# Nanobody variants against a putative CheA histidine kinase

The target was a putative CheA signal transduction histidine kinase from Ligilactobacillus equi, possibly a single domain of it.

Target sequence: MLVNEFLQASQGLDGKRQVVWKNEKEQYQALTRLQSQSQGYQLITSEDGGITLNDLRIKLQALSKDEHLFLPDERPLLGYQIFHPTIICLN

Starting nanobody, numbered sequentially: QVQLVESGGGLVQAGGSLRLSCAASGFISNAILLAWYRQAPGKEREWVAAIIRAYNIIKYADSVKGRFTISRDNAKNTVYLQMNSLKPEDTAVYYCYVLSGREYWGQGTQVTVSA

The predicted pose of the binder on its target:
Amino acid sequence: MLVNEFLQASQGLDGKRQVVWKNEKEQYQALTRLQSQSQGYQLITSEDGGITLNDLRIKLQALSKDEHLFLPDERPLLGYQIFHPTIICLN
Amino acid sequence: QVQLVESGGGLVQAGGSLRLSCAASGFISNAILLAWYRQAPGKEREWVAAIIRAYNIIKYADSVKGRFTISRDNAKNTVYLQMNSLKPEDTAVYYCYVLSGREYWGQGTQVTVSA
């Protein structure tokens, strides 16, 4: 998924949602930052802290809109799921 | 695994108060999300209040804003819901929810508010 595609697809969502993903062991982890990589930007997790969807939007708006986004395991970002009003789960 | 046990439910007159507790068998200090849900008879389970780890943001459903307060005590591995100015429409089974790697649900505690 491109930066611009994610920004547009998520546009109507509450920006105070915490950004998470589900790893290969079916465990949720909070996203904390972006890291540059050869083909775009990789989403990075940490055991403490977290970012909101608004934090992510601000970071992405500073990037090239045609760059690709990657999950913490380096798979391409494909979309998101909503299972709680305070969360956005990237997948 | 984390086990969650709610307590503090009961019967109360409209305008009254109750404090719900949710005791966790595991650490909740790093939980991504701590929340309360409720389910009234014949209705879907609905979100009530949450604490998210990002900036410790607290959010409430509009129907309880200003009346309910979610809090936690990490030393006791406990989440609380202080419910004030209770109304008959607050009658429900209240469930504790924790997101910490996996999703964990309590078995629920009944709250009944009489007119």
């Amino acid at each position: 998924m491109l930066v611009n595609e994610f920004l547009q697809a998520s546009q109507g969502l509450d920006g105070k949602r915490q950004v998470v993903w589900k790893n290969e062991k079916e465990q949720y982890q909070a996203l904390t930052r972006l890291q540059s990589q050869s083909q775009g930007y990789q989403l990075i997790t940490s055991e403490d802290g977290g970012i909101t969807l608004n934090d992510l939007r601000i970071k992405l708006q500073a990037l090239s809109k045609d760059e690709h986004l990657f999950l913490p395991d380096e798979r391409p970002l494909l979309g998101y799921q909503i299972f709680h009003p305070t969360i956005i789960c990237l997948n | 695994q984390v086990q969650l046990v709610e307590s503090g439910g009961g019967l109360v007159q409209a305008g009254g108060s109750l404090r719900l507790s949710c005791a966790a068998s595991g650490f909740i200090s790093n939980a991504i999300l701590l929340a309360w849900y409720r389910q009234a008879p014949g209705k879907e389970r609905e979100w009530v209040a949450a604490i998210i780890r990002a900036y410790n943001i607290i959010k409430y459903a509009d129907s309880v804003k200003g009346r309910f307060t979610i809090s936690r005590d990490n030393a006791k591995n406990t989440v609380y819901l202080q419910m004030n100015s209770l109304k008959p429409e607050d009658t429900a089974v209240y469930y504790c929810y924790v997101l910490s790697g996996r999703e964990y649900w309590g078995q629920g505690t009944q709250v009944t508010v009489s007119a």

All structures were predicted, and each edit's effect came from comparing those predictions, without any measurement.

Variant 1. Leu33Ile + Gly101Asp + Glu103Met. In CDR1, Leu33 lay against target His84. In CDR3, Gly101 formed a backbone hydrogen bond with target Tyr28, and Glu103 grazed target Tyr28 and Phe83. The variant was a far poorer predicted binder than the start and was dropped. It had no reliable pose, so contacts could not explain the loss.

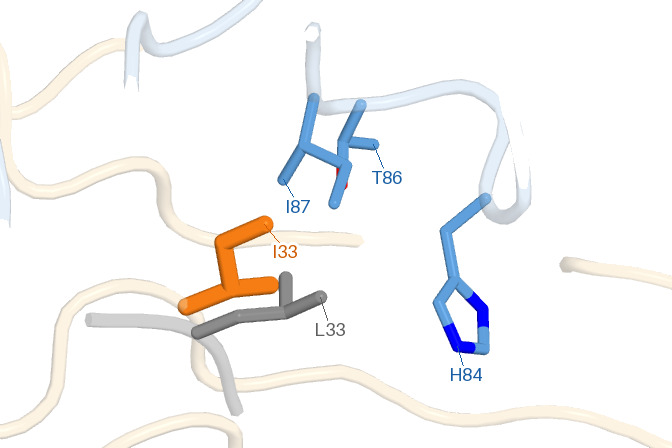
Leu33Ile near target His84, Thr86 and Ile87, with the old side chain gray, the new one orange and the target blue. Only one of the repeated predictions is pictured each time, with dashes for its possible hydrogen bonds; the discussion ignores those that don't recur across predictions.

Variant 2. Ile52Trp + Arg53Met + Tyr97Leu + Arg102Tyr. In CDR2, Ile52 touched target Gln18 and Thr86, while Arg53 hydrogen-bonded to Gln18 and the backbone of the target's Ser46–Gly49 loop. CDR3's Tyr97 and Arg102 made only glancing contact. A far poorer predicted binder resulted, leaving the start as the running best. The pose was uncertain, but methionine cannot reproduce arginine's side-chain hydrogen bonds, which may have contributed.

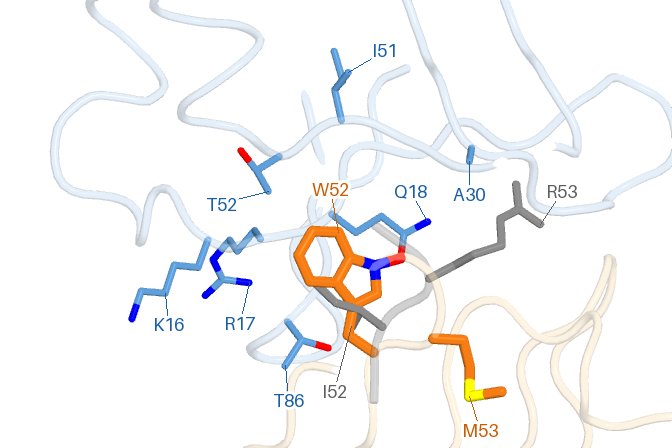
Ile52Trp + Arg53Met near target Lys16, Gln18 and Thr86.

Variant 3. Tyr55Ser. CDR2's Tyr55 rested on target Thr52 and hydrogen-bonded to target Asp55. This was a poorer predicted binder and was discarded. Serine only brushed target Thr52 and was probably too short to reach the aspartate.

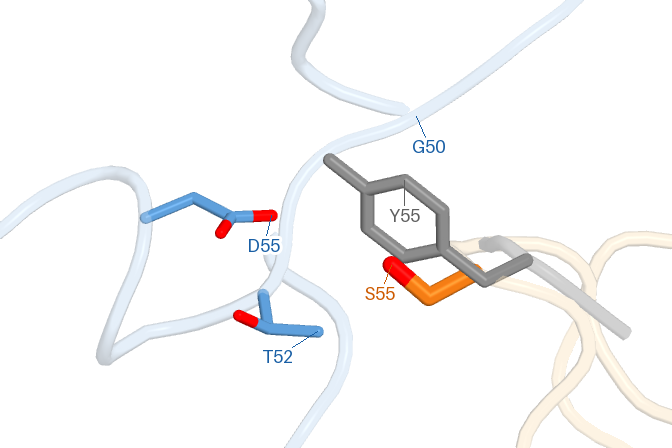
Tyr55Ser near target Gly50, Thr52 and Asp55.

Variant 4. Ile52Thr. Ile52 sat against target Gln18 and Thr86. The edit gave a better predicted binder, which became the running best. Threonine kept the same partners, so contacts did not explain the gain, though a smaller, more polar residue may suit these polar neighbours.

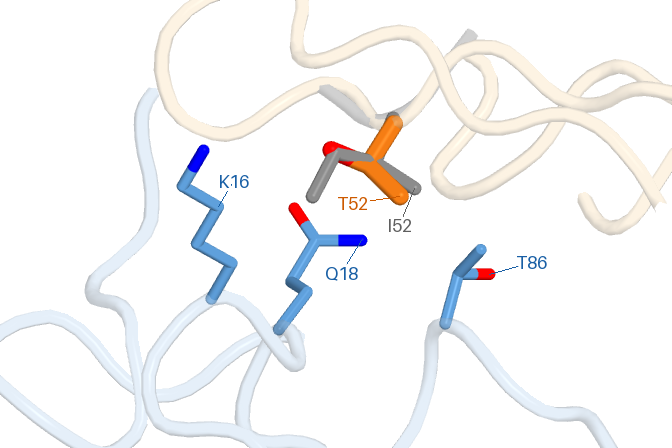
Ile52Thr near target Lys16, Gln18 and Thr86.

Variant 5. Ile32Leu + Leu99Val + Arg102Tyr. CDR1's Ile32 bonded through its backbone to target Gln18 and covered target Tyr28–Ala30. CDR3's Leu99 touched target Tyr28 and Phe83, and Arg102 skimmed target Gln27. The combination was a better predicted binder and was carried forward. Leu32 kept its position's contacts, and Val99 lost Phe83. Tyr102 lay along target Glu26 and Gln27 and hydrogen-bonded to the target's Lys25 backbone, a plausible but unisolated source of the gain.

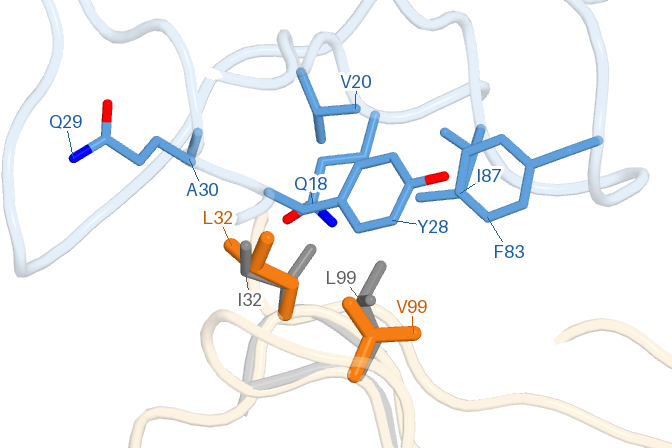
Ile32Leu + Leu99Val near target Gln18, Tyr28, Ala30 and Phe83.

Variant 6. Arg53Val + Ile57Val + Gly101Asp + Glu103Val. Arg53 held the target's Ser46–Gly49 loop, CDR2's Ile57 grazed target Lys16 and Thr52, and Gly101 and Glu103 met target Tyr28. The set was rejected as a far poorer predicted binder. No dependable pose emerged, and losing either arginine's reach or glycine's compactness could have mattered.

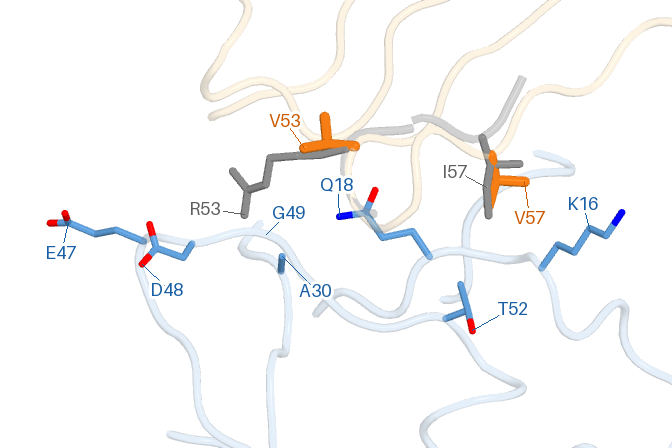
Arg53Val + Ile57Val near target Lys16, Gln18 and Glu47–Gly49.

Variant 7. Ala50Leu + Arg53Asn + Lys59Asn. Within CDR2, Ala50 brushed target His84 and Thr86, Arg53 bonded to the target's Ser46–Gly49 loop, and Lys59 formed a salt bridge with target Asp14. This made a far poorer predicted binder and was set aside. The pose was unresolved; asparagine can donate hydrogen bonds but may have been too short to replace Arg53.

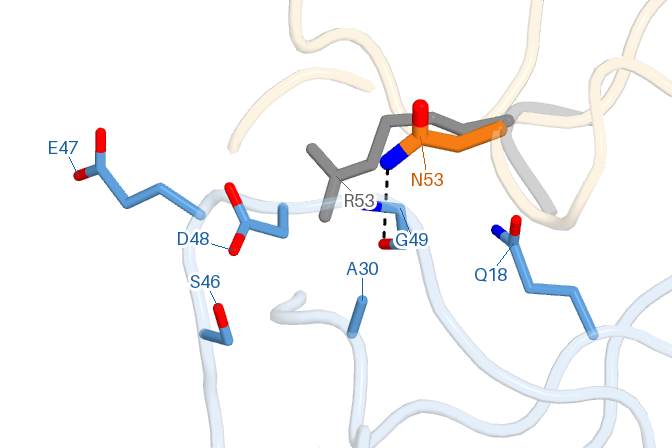
Arg53Asn near target Gln18 and Ser46–Gly49.

Variant 8. Ala54Phe + Tyr55Asp + Val99Ile. CDR2's Ala54 nestled against target Gln18, Gly50 and Ile51, Tyr55 bonded to target Asp55, and Val99 touched target Tyr28. The variant, a far poorer predicted binder, was dropped. It could not be placed reliably. Phenylalanine may have overfilled alanine's space, and the new aspartate may have repelled target Asp55.

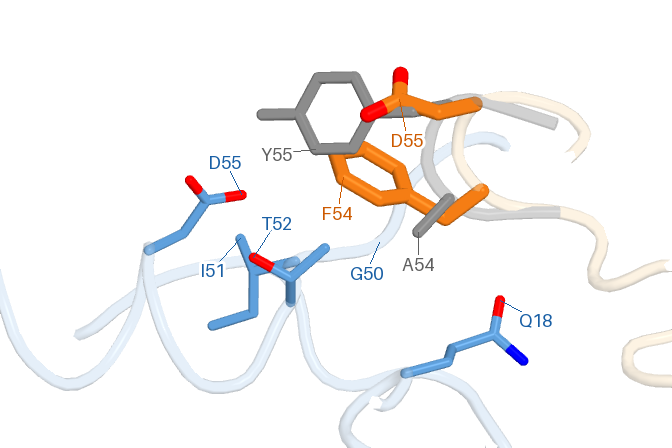
Ala54Phe + Tyr55Asp near target Gln18, Gly50, Ile51 and Asp55.

Variant 9. Leu33Thr + Thr52Val + Arg53Thr + Lys59Glu. Leu33 touched target His84, the binder's Thr52 met target Gln18 and Thr86, Arg53 held the target's Ser46–Gly49 loop, and Lys59 paired with target Asp14. These edits produced a far poorer predicted binder and were discarded. Thr33 gained a hydrogen bond to target Thr86, and Glu59 a salt bridge with target Lys16. However, Thr53 lost the loop and Leu32 lost its bond to target Gln18, which probably outweighed those gains.

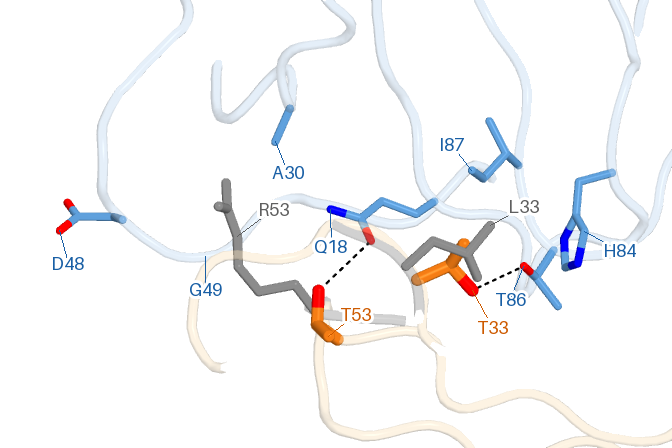
Arg53Thr + Leu33Thr near target Gln18, Asp48, His84 and Thr86.

Variant 10. Tyr55Lys + Lys59Ser + Tyr97Leu + Val99Leu. Tyr55 bonded to target Asp55, Lys59 paired with target Asp14, Tyr97 grazed target Phe83 and His84, and Val99 touched target Tyr28. As a better predicted binder, this became the running best. Lys55 formed a salt bridge with target Asp55, Ser59 gave up the Asp14 pairing, Leu97 stayed peripheral and Leu99 kept Tyr28. The new charge pair may have helped, although no edit was tested alone.

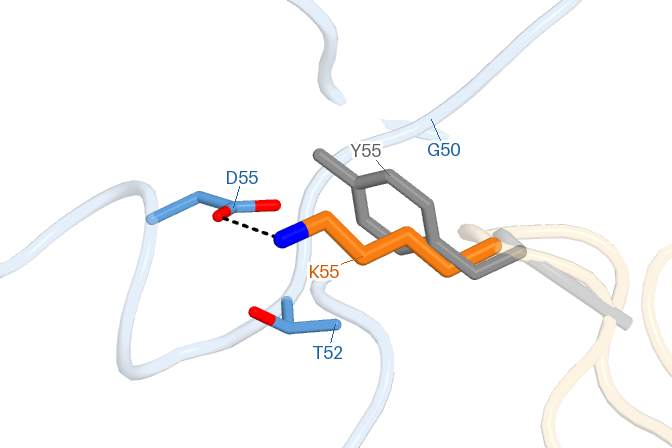
Tyr55Lys near target Gly50, Thr52 and Asp55.

Variant 11. Asn30Asp + Ala50Ile + Tyr102Gly. CDR1's Asn30 skimmed target Glu47 and Asp48, Ala50 brushed target His84 and Thr86, and Tyr102 lay along target Lys25–Gln27. The result was a far poorer predicted binder, and it was rejected. Ile50 reached target Pro85 and Thr86, but neither Asp30 nor Gly102 held a stable contact. Losing the ring and placing a negative charge near an acidic loop were both plausible costs.

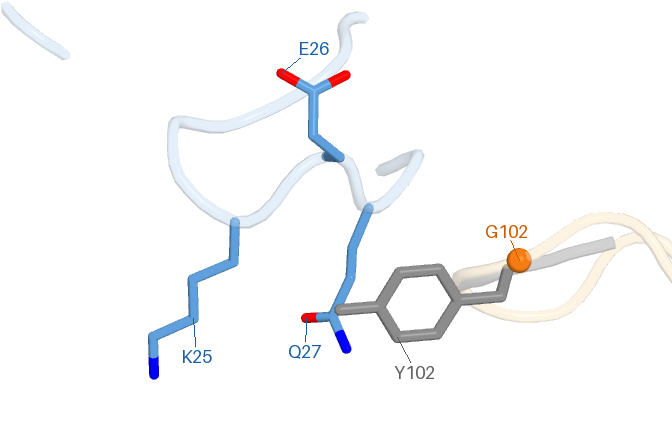
Tyr102Gly near target Lys25, Glu26 and Gln27.

Variant 12. Leu32Tyr + Arg53Trp + Ser59Phe + Gly101Trp. Leu32 covered target Tyr28–Ala30, Arg53 bonded to target Gln18, Glu47 and Gly49, Ser59 grazed target Thr86, and Gly101 paired with the target's Tyr28 backbone. This was a far poorer predicted binder and went no further. No trustworthy pose appeared, perhaps because the added rings crowded the interface.

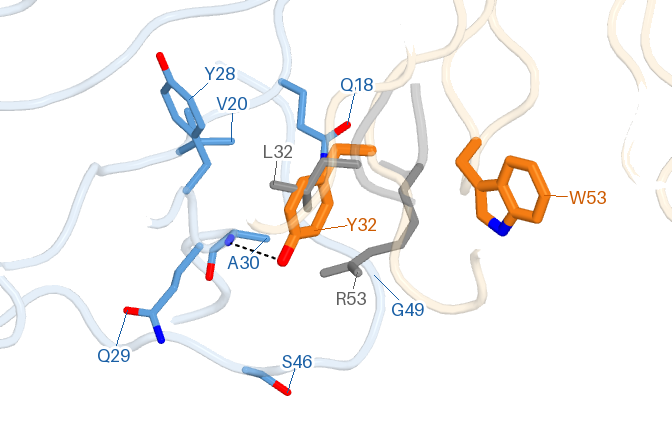
Leu32Tyr + Arg53Trp near target Gln18, Tyr28, Ala30 and Gly49.

Variant 13. Leu33Ile + Ile57Thr + Leu99Val + Tyr102Leu. Leu33 touched target His84 and Ile87, Ile57 target Lys16, Leu99 target Tyr28, and Tyr102 target Lys25–Gln27. A poorer predicted binder followed, so the running best stood. Ile33, Thr57 and Val99 kept those partners, while Leu102 retained only Gln27. The missing tyrosine ring and hydroxyl may explain part of the decline.

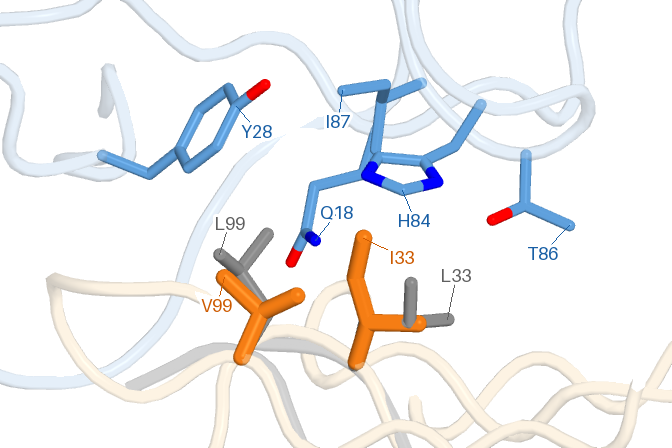
Leu33Ile + Leu99Val near target Tyr28, His84 and Ile87.

Variant 14. Leu97Gly + Leu99Phe + Tyr102Ile. Leu97 brushed target His84, Leu99 rested on target Tyr28, and Tyr102 spanned target Lys25–Gln27. The variant was dropped as a far poorer predicted binder. Its pose was too uncertain to interpret, though extra bulk at binder position 99 or the loss of Tyr102 could have unsettled CDR3.

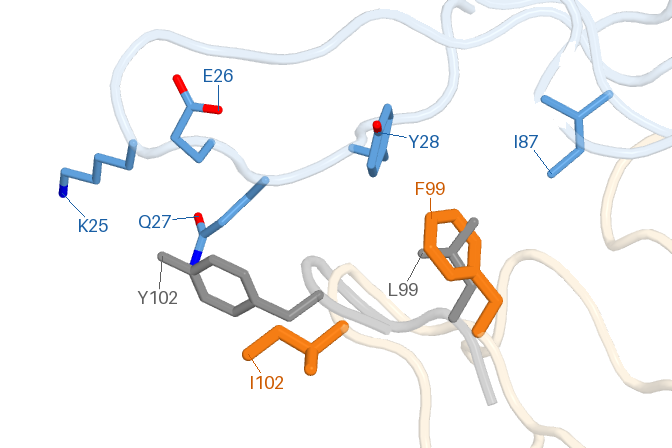
Leu99Phe + Tyr102Ile near target Lys25–Tyr28 and Ile87.

Variant 15. Leu33Phe + Lys55Arg + Ser59Val + Leu99His. Leu33 met target His84 and Ile87, Lys55 paired with target Asp55, Ser59 skimmed target Thr86, and Leu99 touched target Tyr28. These changes gave a far poorer predicted binder and were not kept. No reliable pose was found. Arginine preserved the positive charge, so the new rings were perhaps likelier causes.

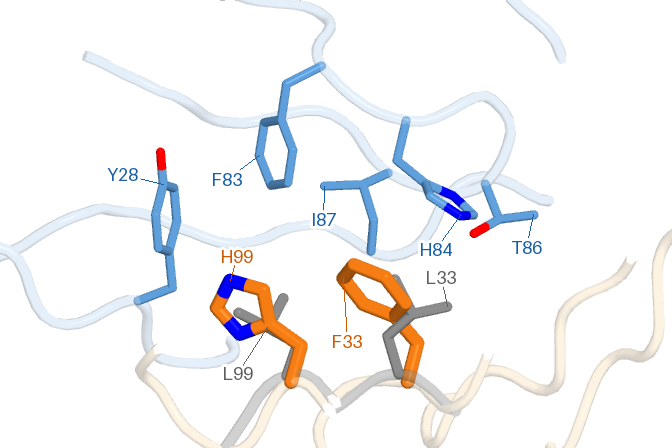
Leu33Phe + Leu99His near target Tyr28, Phe83, His84 and Ile87.

Variant 16. Leu32Val + Thr52Val + Leu99Phe + Tyr102Phe. Leu32 covered target Tyr28–Ala30, the binder's Thr52 touched target Gln18, Leu99 met target Tyr28, and Tyr102 bonded to the target's Lys25 backbone. This far poorer predicted binder was discarded. With the pose unresolved, the cause remained open, though the variant shared Phe99 and the loss of Tyr102's hydroxyl with variant 14.

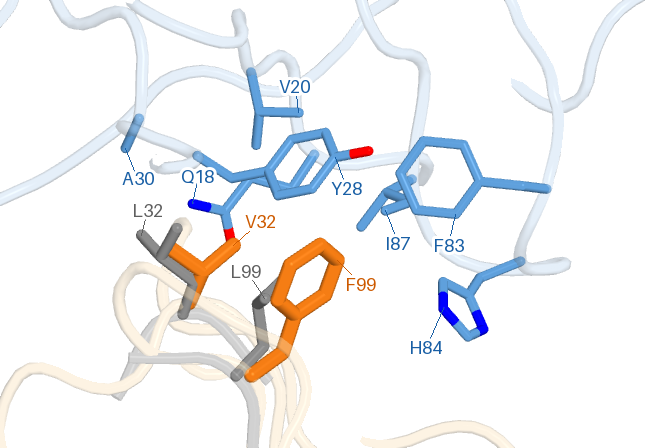
Leu32Val + Leu99Phe near target Gln18, Tyr28, Ala30 and Phe83.

Variant 17. Leu33Glu. Leu33 lay against target His84 and Ile87. The edit yielded a better predicted binder and joined the running best. Glu33 hydrogen-bonded to target His84 and Thr86 while still touching Ile87, although framework Tyr37 lost hold of His84. A carboxylate probably suited these polar side chains better than leucine did.

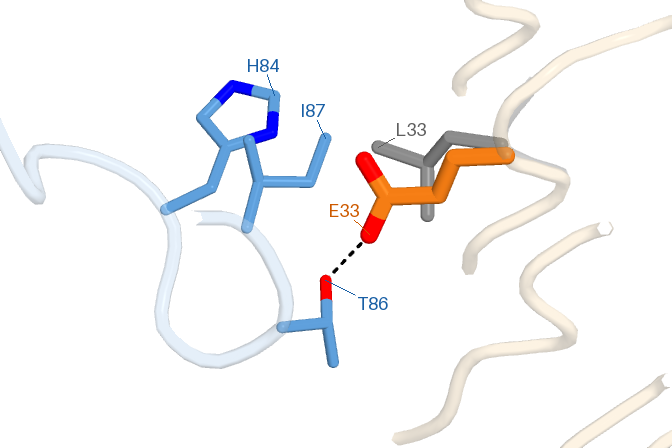
Leu33Glu near target His84, Thr86 and Ile87.

Variant 18. Glu103Asp. Glu103 hydrogen-bonded to target His84. The variant was a poorer predicted binder and was rejected. Asp103 kept that bond and Tyr37 regained its own, but Glu33 lost its bond to His84, and Asn30 its bond to target Asp48. The shorter side chain may have shifted the fit.

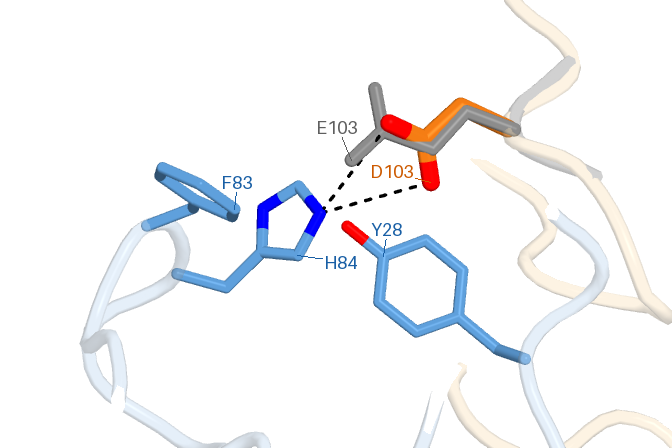
Glu103Asp near target Tyr28, Phe83 and His84.

Variant 17 was the overall best and a far better predicted binder than the start, with a confidently modelled interface. It carried Ile32Leu + Leu33Glu + Ile52Thr + Tyr55Lys + Lys59Ser + Tyr97Leu + Arg102Tyr.

Final sequence: QVQLVESGGGLVQAGGSLRLSCAASGFISNALELAWYRQAPGKEREWVAAITRAKNIISYADSVKGRFTISRDNAKNTVYLQMNSLKPEDTAVYYCLVLSGYEYWGQGTQVTVSA

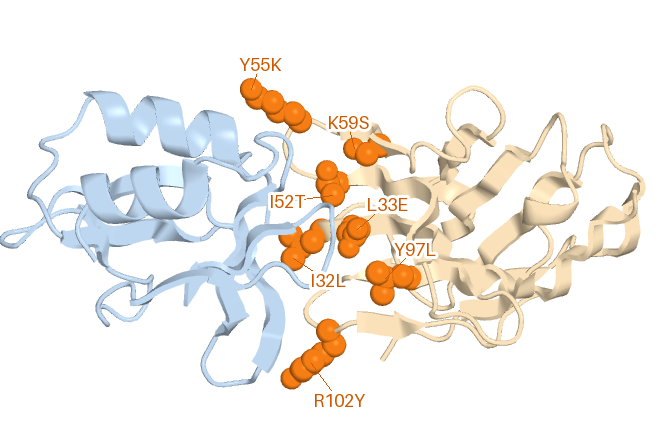
The final complex, with the target pale blue, the binder pale orange and side chains that differ from the start as orange spheres.

For this target, the predictions favored backbone hydrogen bonds from binder positions 32, 53 and 54 to target Gln18, and from Gly101 to target Tyr28, with aliphatic side chains at 32 and 99 against that tyrosine. They favored Arg53 reaching the target's Glu47–Gly49 backbone, a long hydrogen-bond donor such as Lys55 facing target Asp55, and Tyr102 along target Lys25–Gln27. Single edits supported threonine at binder position 52 and glutamates at 33 and 103 beside target His84.

The predictions disfavored shortening binder residues 55 or 103. Replacing Arg53, Gly101 or Tyr102, adding rings at 32, 33, 52, 54 or 99, and placing acids near the target's Glu47, Asp48 or Asp55 also accompanied poorer predicted binding, though always alongside other edits.